A leucine on one of the target's helices, with a methionine beside it, marks the greasy patch we are looking at today. The target is a putative pre-16S rRNA nuclease from Actinomycetota, possibly just one domain of it.

Here is the target: MRALGVDLGTKRIGIALSNSERTLATPYCVIHRSKNTLDDYAQIIAIANEWEASTLIFGLPISLDGTLGPAARKTNEEIQDIGKLTEIGIETFDERFTTITAERMLKEQNKGRRKSRDLVDQIAASIILQAWLDSQLKSKKIMTADVENE

And here is our starting design, an 80-residue minibinder: WDDLFDMLLELIDLFEDVGNDPAAEKFVRIHRRFRREIEERIAKTKSEKDRFELEQLLNFGNFIYNLFFALRERKEERRQ

Co-folded model of the target and the binder:
């Protein structure tokens, strides 16, 4: 079953979609935030249902020192609200273990450029989803090695 | 660092034409230049903060390289 990566940006929500084998995350679309947050959340859920994704993966912007700042708390609040609207599995992924820093730097430089803006947001979601997919493979390898050593 | 960001944005813009062979050739050329330039700066910098950020940009560039060619491969499979 597929997984959906979600980057909860302040103005735009980036969406990435995995293949059914959960090996590759690709850009899918952008949801432009509206005045009705519940409609925005419904769009995320609708996309997940369309592709039969069993897991939503959200990036959690934990500070480099490991503390939860205002951004991470805001993100957690939104994730909990989305969780109340669906039975789809919800997981977070610590953004510190991704290359998202580069995307954030690029977004700052891309201010005012309209070309590529939506794709940059979709790429951000792909970074998060791909890192989560990769972490799932590493966990399986580690667990397999532990069993063999027993 | 504006030139590194400009190269990354140019690479991202090429996703619009991901199935186009001339666009893929341009993508490889720009990515090779980007990687060479950033690796030289990583080697020369004494700033730990700059090294970290440059390494993040390098990893990001490699990520979008892999993504670009993964998307091309998926399009070719559909043509078969």
């Amino acid at each position: 079953m597929r997984a959906l990566g979600v980057d909860l940006g302040t103005k735009r929500i980036g969406i990435a979609l995995s293949n059914s084998e959960r090996t590759l995350a690709t850009p899918y679309c952008v949801i432009h935030r509206s005045k009705n947050t519940l409609d925005d959340y419904a769009q995320i859920i609708a996309i997940a249902n369309e592709w039969e994704a069993s897991t939503l993966i959200f990036g959690l912007p934990i500070s480099l020192d490991g503390t939860l700042g205002p951004a991470a708390r805001k993100t957690n609040e939104e994730i909990q609200d989305i969780g109340k609207l669906t039975e789809i599995g919800i997981e977070t992924f610590d953004e510190r273990f991704t290359t998202i820093t580069a995307e954030r730097m690029l977004k700052e430089q891309n201010k005012g450029r309209r070309k590529s803006r939506d794709l940059v947001d979709q790429i951000a979601a792909s970074i998060i989803l791909q890192a989560w997919l990769d972490s799932q493979l590493k966990s399986k390898k580690i667990m397999t090695a532990d069993v063999e050593n027993e | 660092w504006d030139d590194l960001f400009d190269m990354l944005l140019e690479l991202i813009d090429l996703f619009e034409d991901v199935g186009n062979d001339p666009a893929a050739e341009k993508f490889v050329r720009i990515h090779r230049r980007f990687r060479r330039e950033i690796e030289e700066r990583i080697a020369k910098t004494k700033s730990e903060k700059d090294r970290f950020e440059l390494e993040q940009l390098l990893n990001f560039g490699n990520f979008i390289y892999n993504l670009f060619f993964a998307l091309r491969e998926r399009k070719e499979e559909r043509r078969q």

Nothing here comes from the bench: both the structures and the effects on binding are computed. The binder meets the target mainly through its first and third helices. Each round mutates the running best, so mutated residues always belong to the binder, and the partners I name for them belong to the target.

We begin with F5Y+E53K+Q56I. F5, on the first helix, lies against target M105, L106 and Q109; on the third, E53 touches M105, while Q56 meets T101 and makes a backbone hydrogen bond with T99. The predicted outcome is a loss of binding. Y5 keeps its partners, but K53 leaves the target and I56 loses the hydrogen bond. Any of these mutations could be responsible.

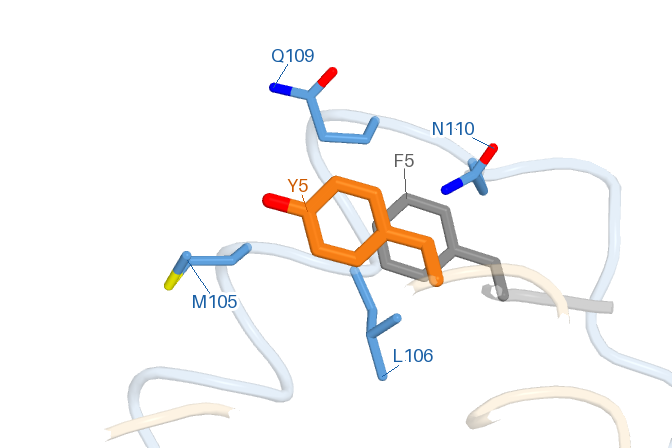
F5Y beside target M105, L106 and Q109, with the old side chain gray, the new orange and target residues blue. These views use one predicted model apiece and draw its polar contacts as dashes; the description keeps to bonds found in a majority of the models.

Next is F5K+I12H+L57V. Like F5, the other two have greasy partners: L119, V120 and I123 for I12, A102 and M105 for L57. Predicted affinity stands far below that of the running best. No reliable complex emerges, so I can only infer that polar or shorter side chains undermine the packing.

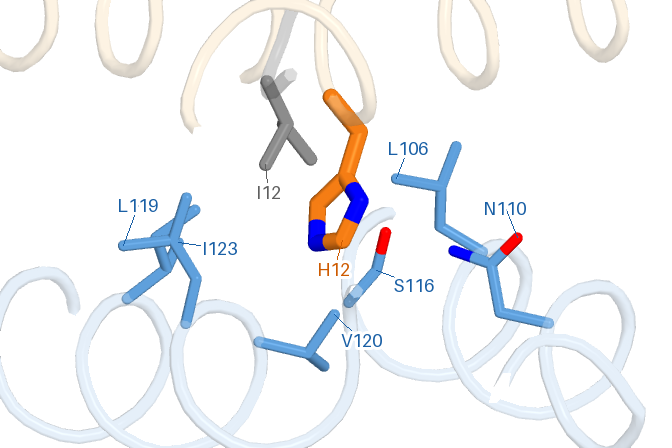
I12H near target L119, V120 and I123.

E16Q neutralizes a first-helix glutamate that grazes target K115. It yields a binder predicted to be about equivalent. Q16 rests on K115 and hydrogen-bonds to its backbone, to no evident benefit, and we keep the starting design.

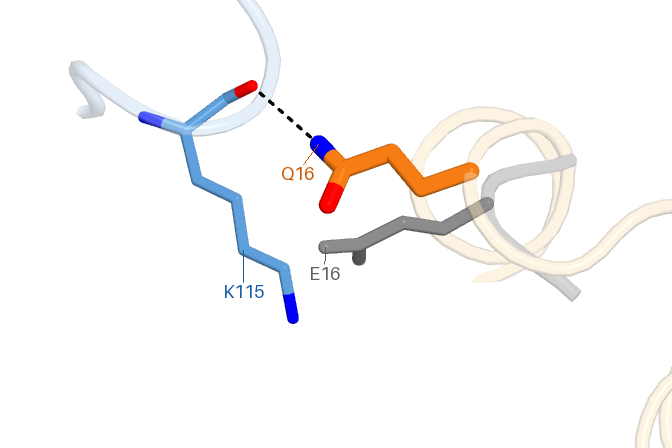
E16Q beside target K115.

Now take D13S+F60L+F63Y. D13 touches target K115 and hydrogen-bonds to S116. F60 nestles among T99, A102, E103, L106, I123 and I127, and F63 covers S126, I127 and Q130. In predicted binding, the advantage goes to the running best. Y63 adds hydrogen bonds, but S13 disengages and L60 retains only A102 and I127, which probably outweighs them.

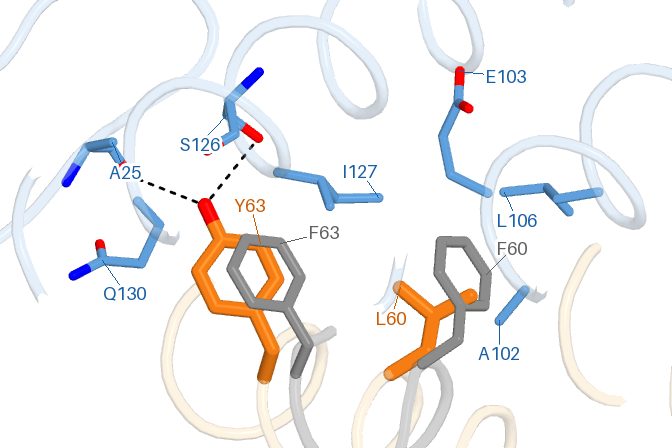
F60L and F63Y with target A102, S126 and I127.

L9W enlarges a first-helix leucine lying against target L106 and N110. After this mutation, the computed affinity is higher. Tryptophan keeps both partners and reaches R114 and V120. Its broad ring plausibly buries more surface, even though binder I12 gives up some packing. We carry L9W forward.

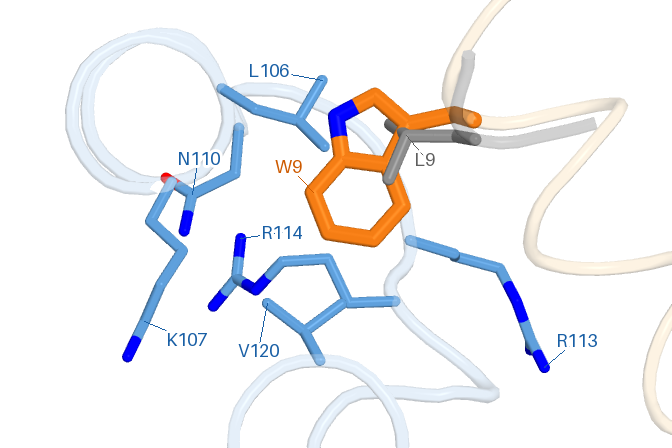
L9W among target L106, N110, R114 and V120.

On that background, L57N puts an amide where leucine meets target A102 and M105. The modelled outcome is a large loss of binding. N57 finds no lasting partner, and binder W1 and E53 also leave M105. A short polar group seems a poor cover for this nonpolar spot.

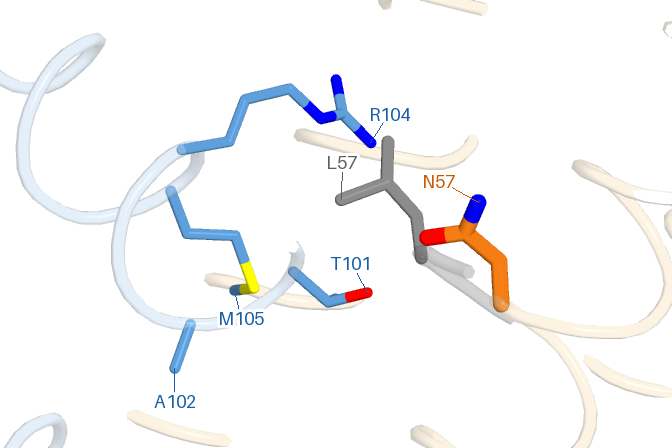
L57N near target A102 and M105.

In F5I+F15L+E53K, we revisit two neighbors of target M105 and change F15, which rests on L119. Expected affinity falls far below that of the running best. I5 and K53 keep their partners, while L15 loses L119 and only brushes I123. Removing the aromatic rings may leave the interface less well filled.

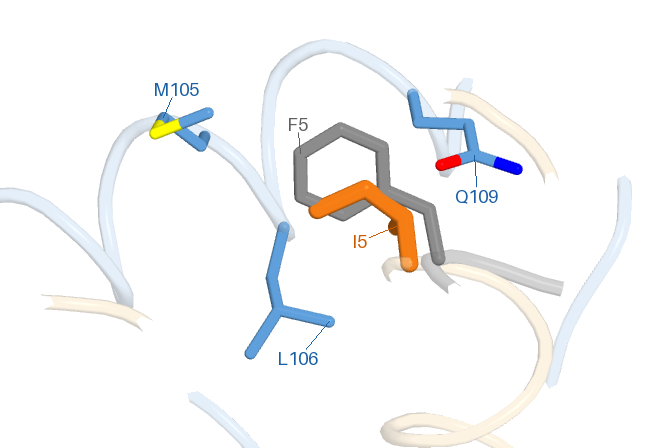
F5I with target M105, L106 and Q109.

The next round is L8I+W9Y+F52Y. L8 and W9 share target L106, W9 also reaches N110, R114 and V120, and F52 skims T101. This yields a looser binder in the prediction. I8 and Y52 keep their contacts. Y9 hydrogen-bonds to the L106 backbone but trades R114 and V120 for R113 and S116, and binder L57 disengages. Lost nonpolar packing is a plausible cause.

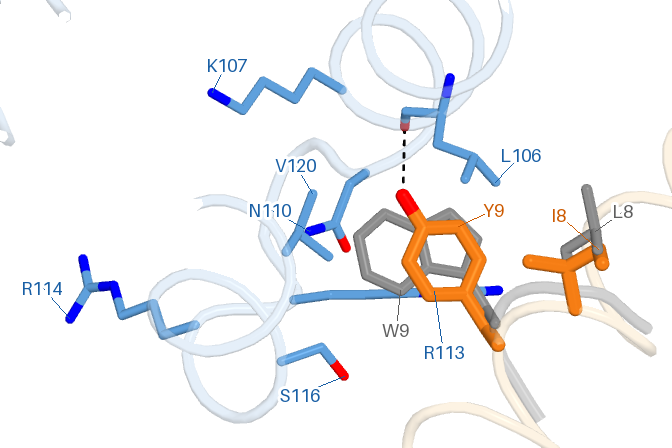
W9Y and L8I near target L106, N110 and V120.

What about D13Y, replacing the aspartate that hydrogen-bonds to target S116? The computed comparison strongly favors the running best. Y13 merely leans on S116 and bonds to R113 instead, while binder W9 loses R114. Perhaps the bulky ring unsettles an arrangement that suits a small acid.

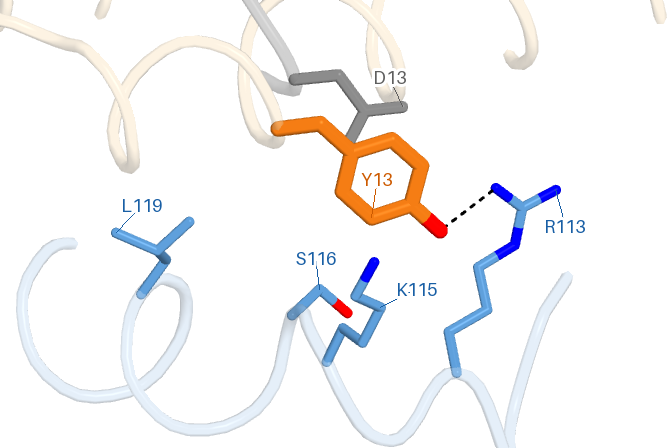
D13Y beside target R113 and S116.

L67M changes a third-helix leucine resting on the target's strand at T26 and P27. Afterward, predicted affinity is lower. Methionine keeps both partners, and contacts elsewhere shift both ways, so they offer no clear explanation.

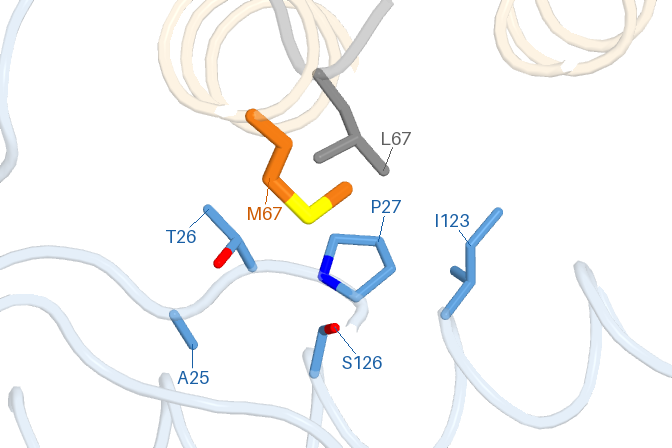
L67M with target T26 and P27.

Consider D13A+F15Y+F63Q, at the S116 hydrogen bond, the L119 contact and the ring over target S126, I127 and Q130. The predicted result is a large loss of binding. Y15 adds I123, but A13 loses its bond, and Q63 abandons its packing to hydrogen-bond with T99. Those losses probably dominate.

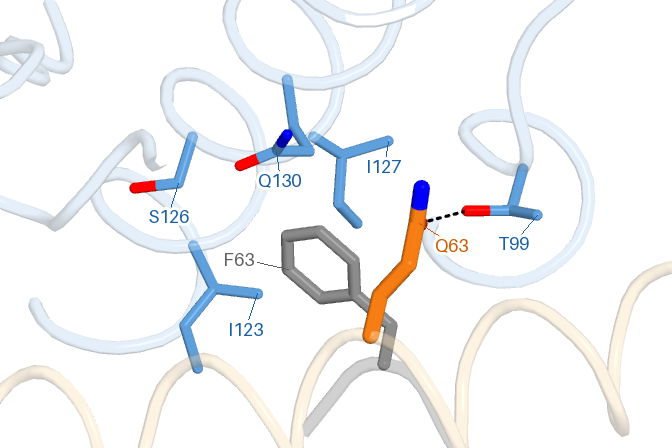
F63Q among target T99, S126, I127 and Q130.

F5T+L57V+F63V shrinks two residues touching target M105 and one touching I127. Modelled affinity stands far below that of the running best. T5 and V57 keep their partners, while V63 holds only I127. Small beta-branched residues fill less space and suit helices poorly, and either could matter.

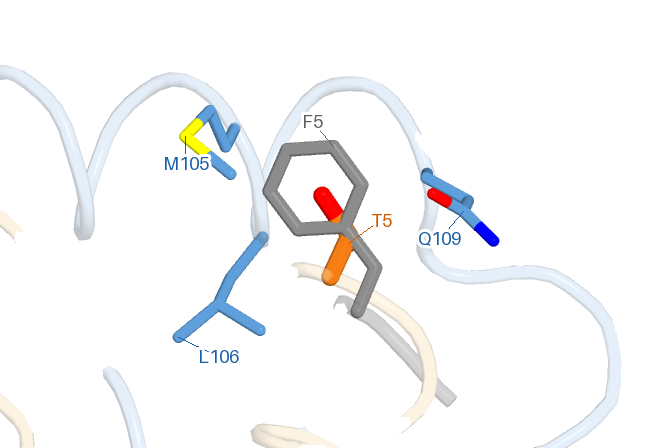
F5T beside target M105, L106 and Q109.

Then comes F15L+E53L+L57M, where F15 meets target L119, and E53 and L57 share M105. It yields what is expected to be a looser binder. L15 keeps L119 this time, but L53 and M57 only graze the target, suggesting poorer coverage of M105.

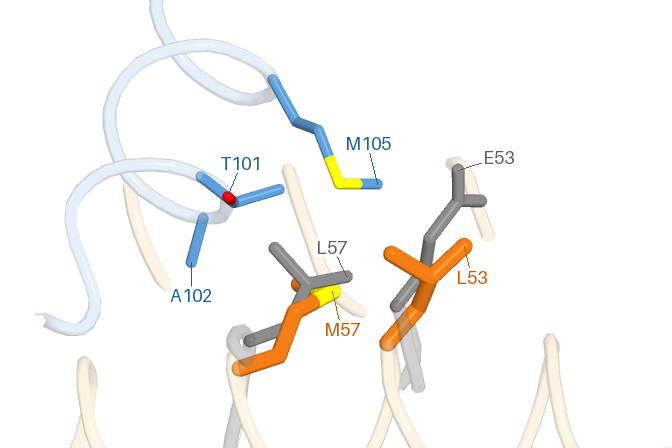
L57M and E53L near target T101, A102 and M105.

D6E+E16H+F52Y works at the rim: D6 and E16 have no stable partners, and F52 skims target T101. In predicted binding, the advantage goes to the variant. E6 forms a salt bridge with R113, H16 hydrogen-bonds to S116, and binder I12 regains L119 and I123; Y52 stays marginal. The new polar links probably help, though no mutation is tested alone. All three join the running best.

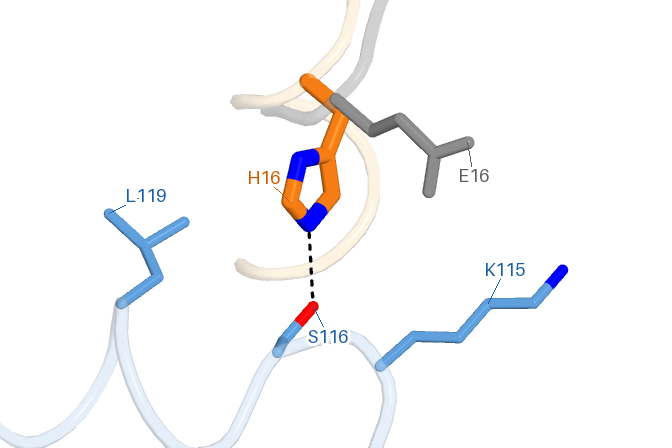
E16H with target K115, S116 and L119.

F60S+F63W+L67R alters the third helix's hydrophobic face, which stretches from target A102 past I127 to target P27. After these mutations, computed affinity is much lower. There is no trustworthy bound structure to inspect; a cavity, crowding and an ill-placed charge are all candidates.

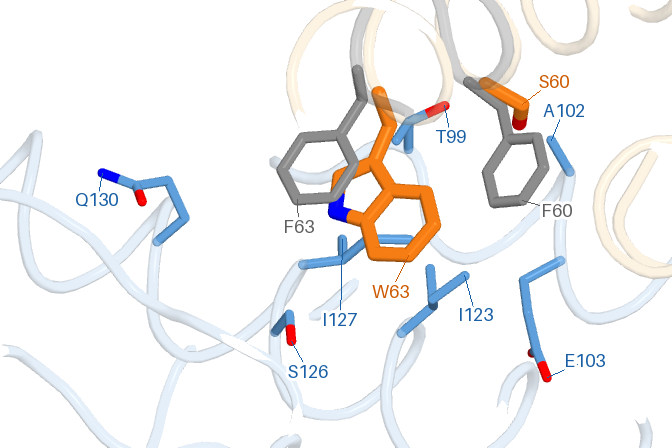
F60S and F63W, laid onto the earlier design's pose, near target A102, I123 and I127.

In K26E+F60L+E76Q, binder K26 and E76 have no regular target contact, whereas F60 is well surrounded and makes a backbone hydrogen bond with T99. The predicted outcome is weaker binding. L60 keeps only A102, and binder Q56, L57 and I64 lose contacts too, making the missing ring the likeliest cause.

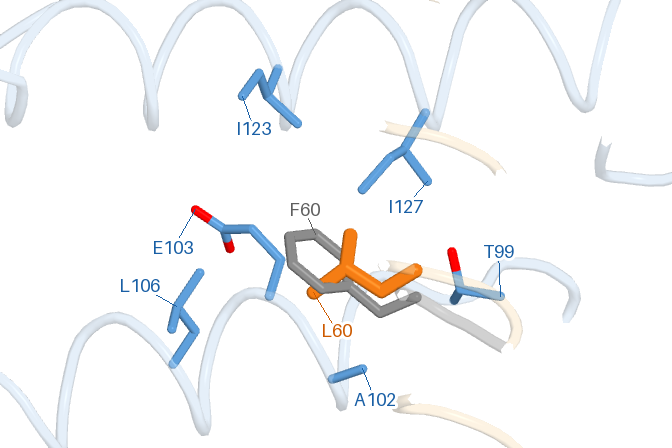
F60L among target A102, L106, I123 and I127.

L8V+I12V+D13P changes the first helix where it meets target L106, the L119, V120 and I123 cluster, and S116, respectively. Expected affinity stands far below that of the running best. V8 keeps L106, but V12 loses V120 and I123, and neither P13 nor H16 bonds to S116. Proline may also distort the helix.

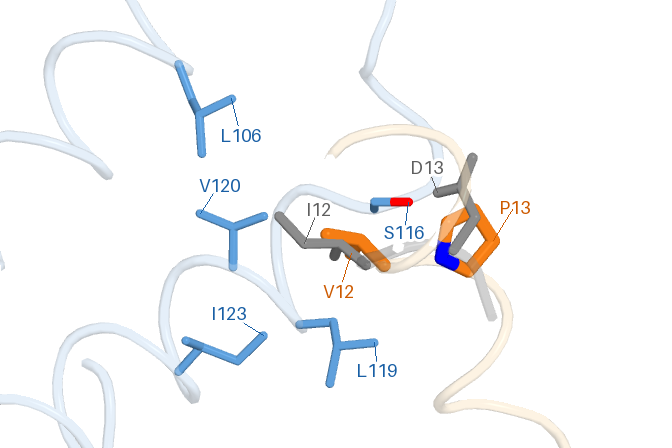
I12V and D13P near target S116, L119, V120 and I123.

F5Y, now alone, adds a hydroxyl to the ring against target M105, L106 and Q109. It yields a binder predicted to be much looser. Y5 loses L106, and binder W1 leaves M105. The site seems particular about both shape and polarity, although tyrosine did keep L106 in our first round.

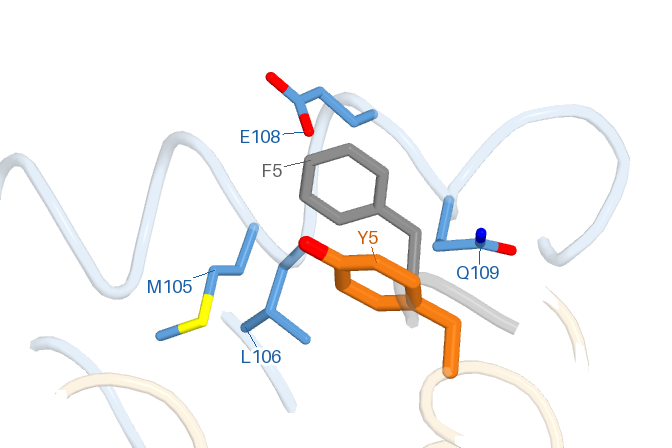
F5Y with target M105, L106, E108 and Q109.

F60A removes the ring spanning from target A102 and L106 to I123 and I127. The computed advantage lies with the running best. Alanine scarcely reaches T99 and A102, and binder I64 loses I123, consistent with a gap left in the middle of the interface.

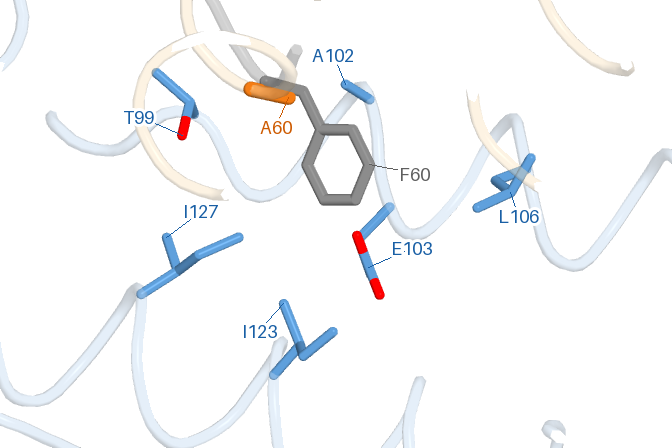
F60A among target T99, A102, L106 and I127.

Our overall best, then, is D6E+L9W+E16H+F52Y, predicted to bind far better than the start, with a confidently modelled interface.

Its sequence is: WDDLFEMLWELIDLFHDVGNDPAAEKFVRIHRRFRREIEERIAKTKSEKDRYELEQLLNFGNFIYNLFFALRERKEERRQ

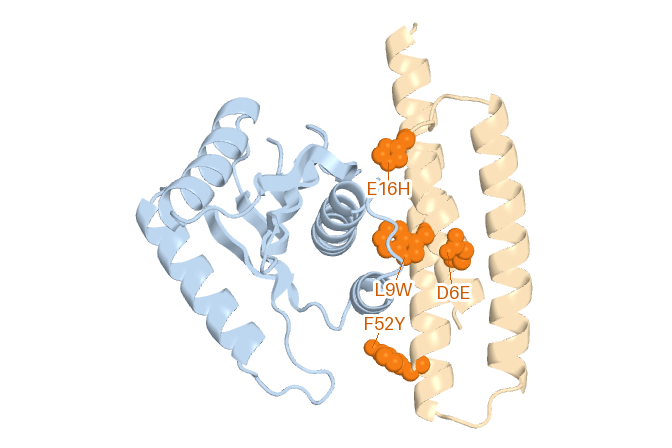
The final complex, with the target pale blue, the binder pale orange and the side chains changed from the start as orange spheres.

So what does this target want? The predictions favor a well-filled hydrophobic face. On the binder's first helix, that means phenylalanine at 5 against target M105 and L106, and tryptophan at 9 reaching V120. On the third, it means leucine at 57, phenylalanine at 60 in the center, and leucine at 67 on the target's strand. Single mutations support each of these. The case for keeping binder L8, I12, F15 and F63 rests on combined mutations and is less certain.

At the rim, the predictions favor aspartate at 13, bonded to target S116, and, as part of a group, glutamate at 6 and histidine at 16, reaching R113 and S116. They argue against shrinking the central side chains or making them polar, even by a hydroxyl at position 5, and against a bulky ring or, probably, proline at 13. And be wary of a new hydrogen bond that comes at the cost of packing: in these models, that trade repeatedly fails to pay.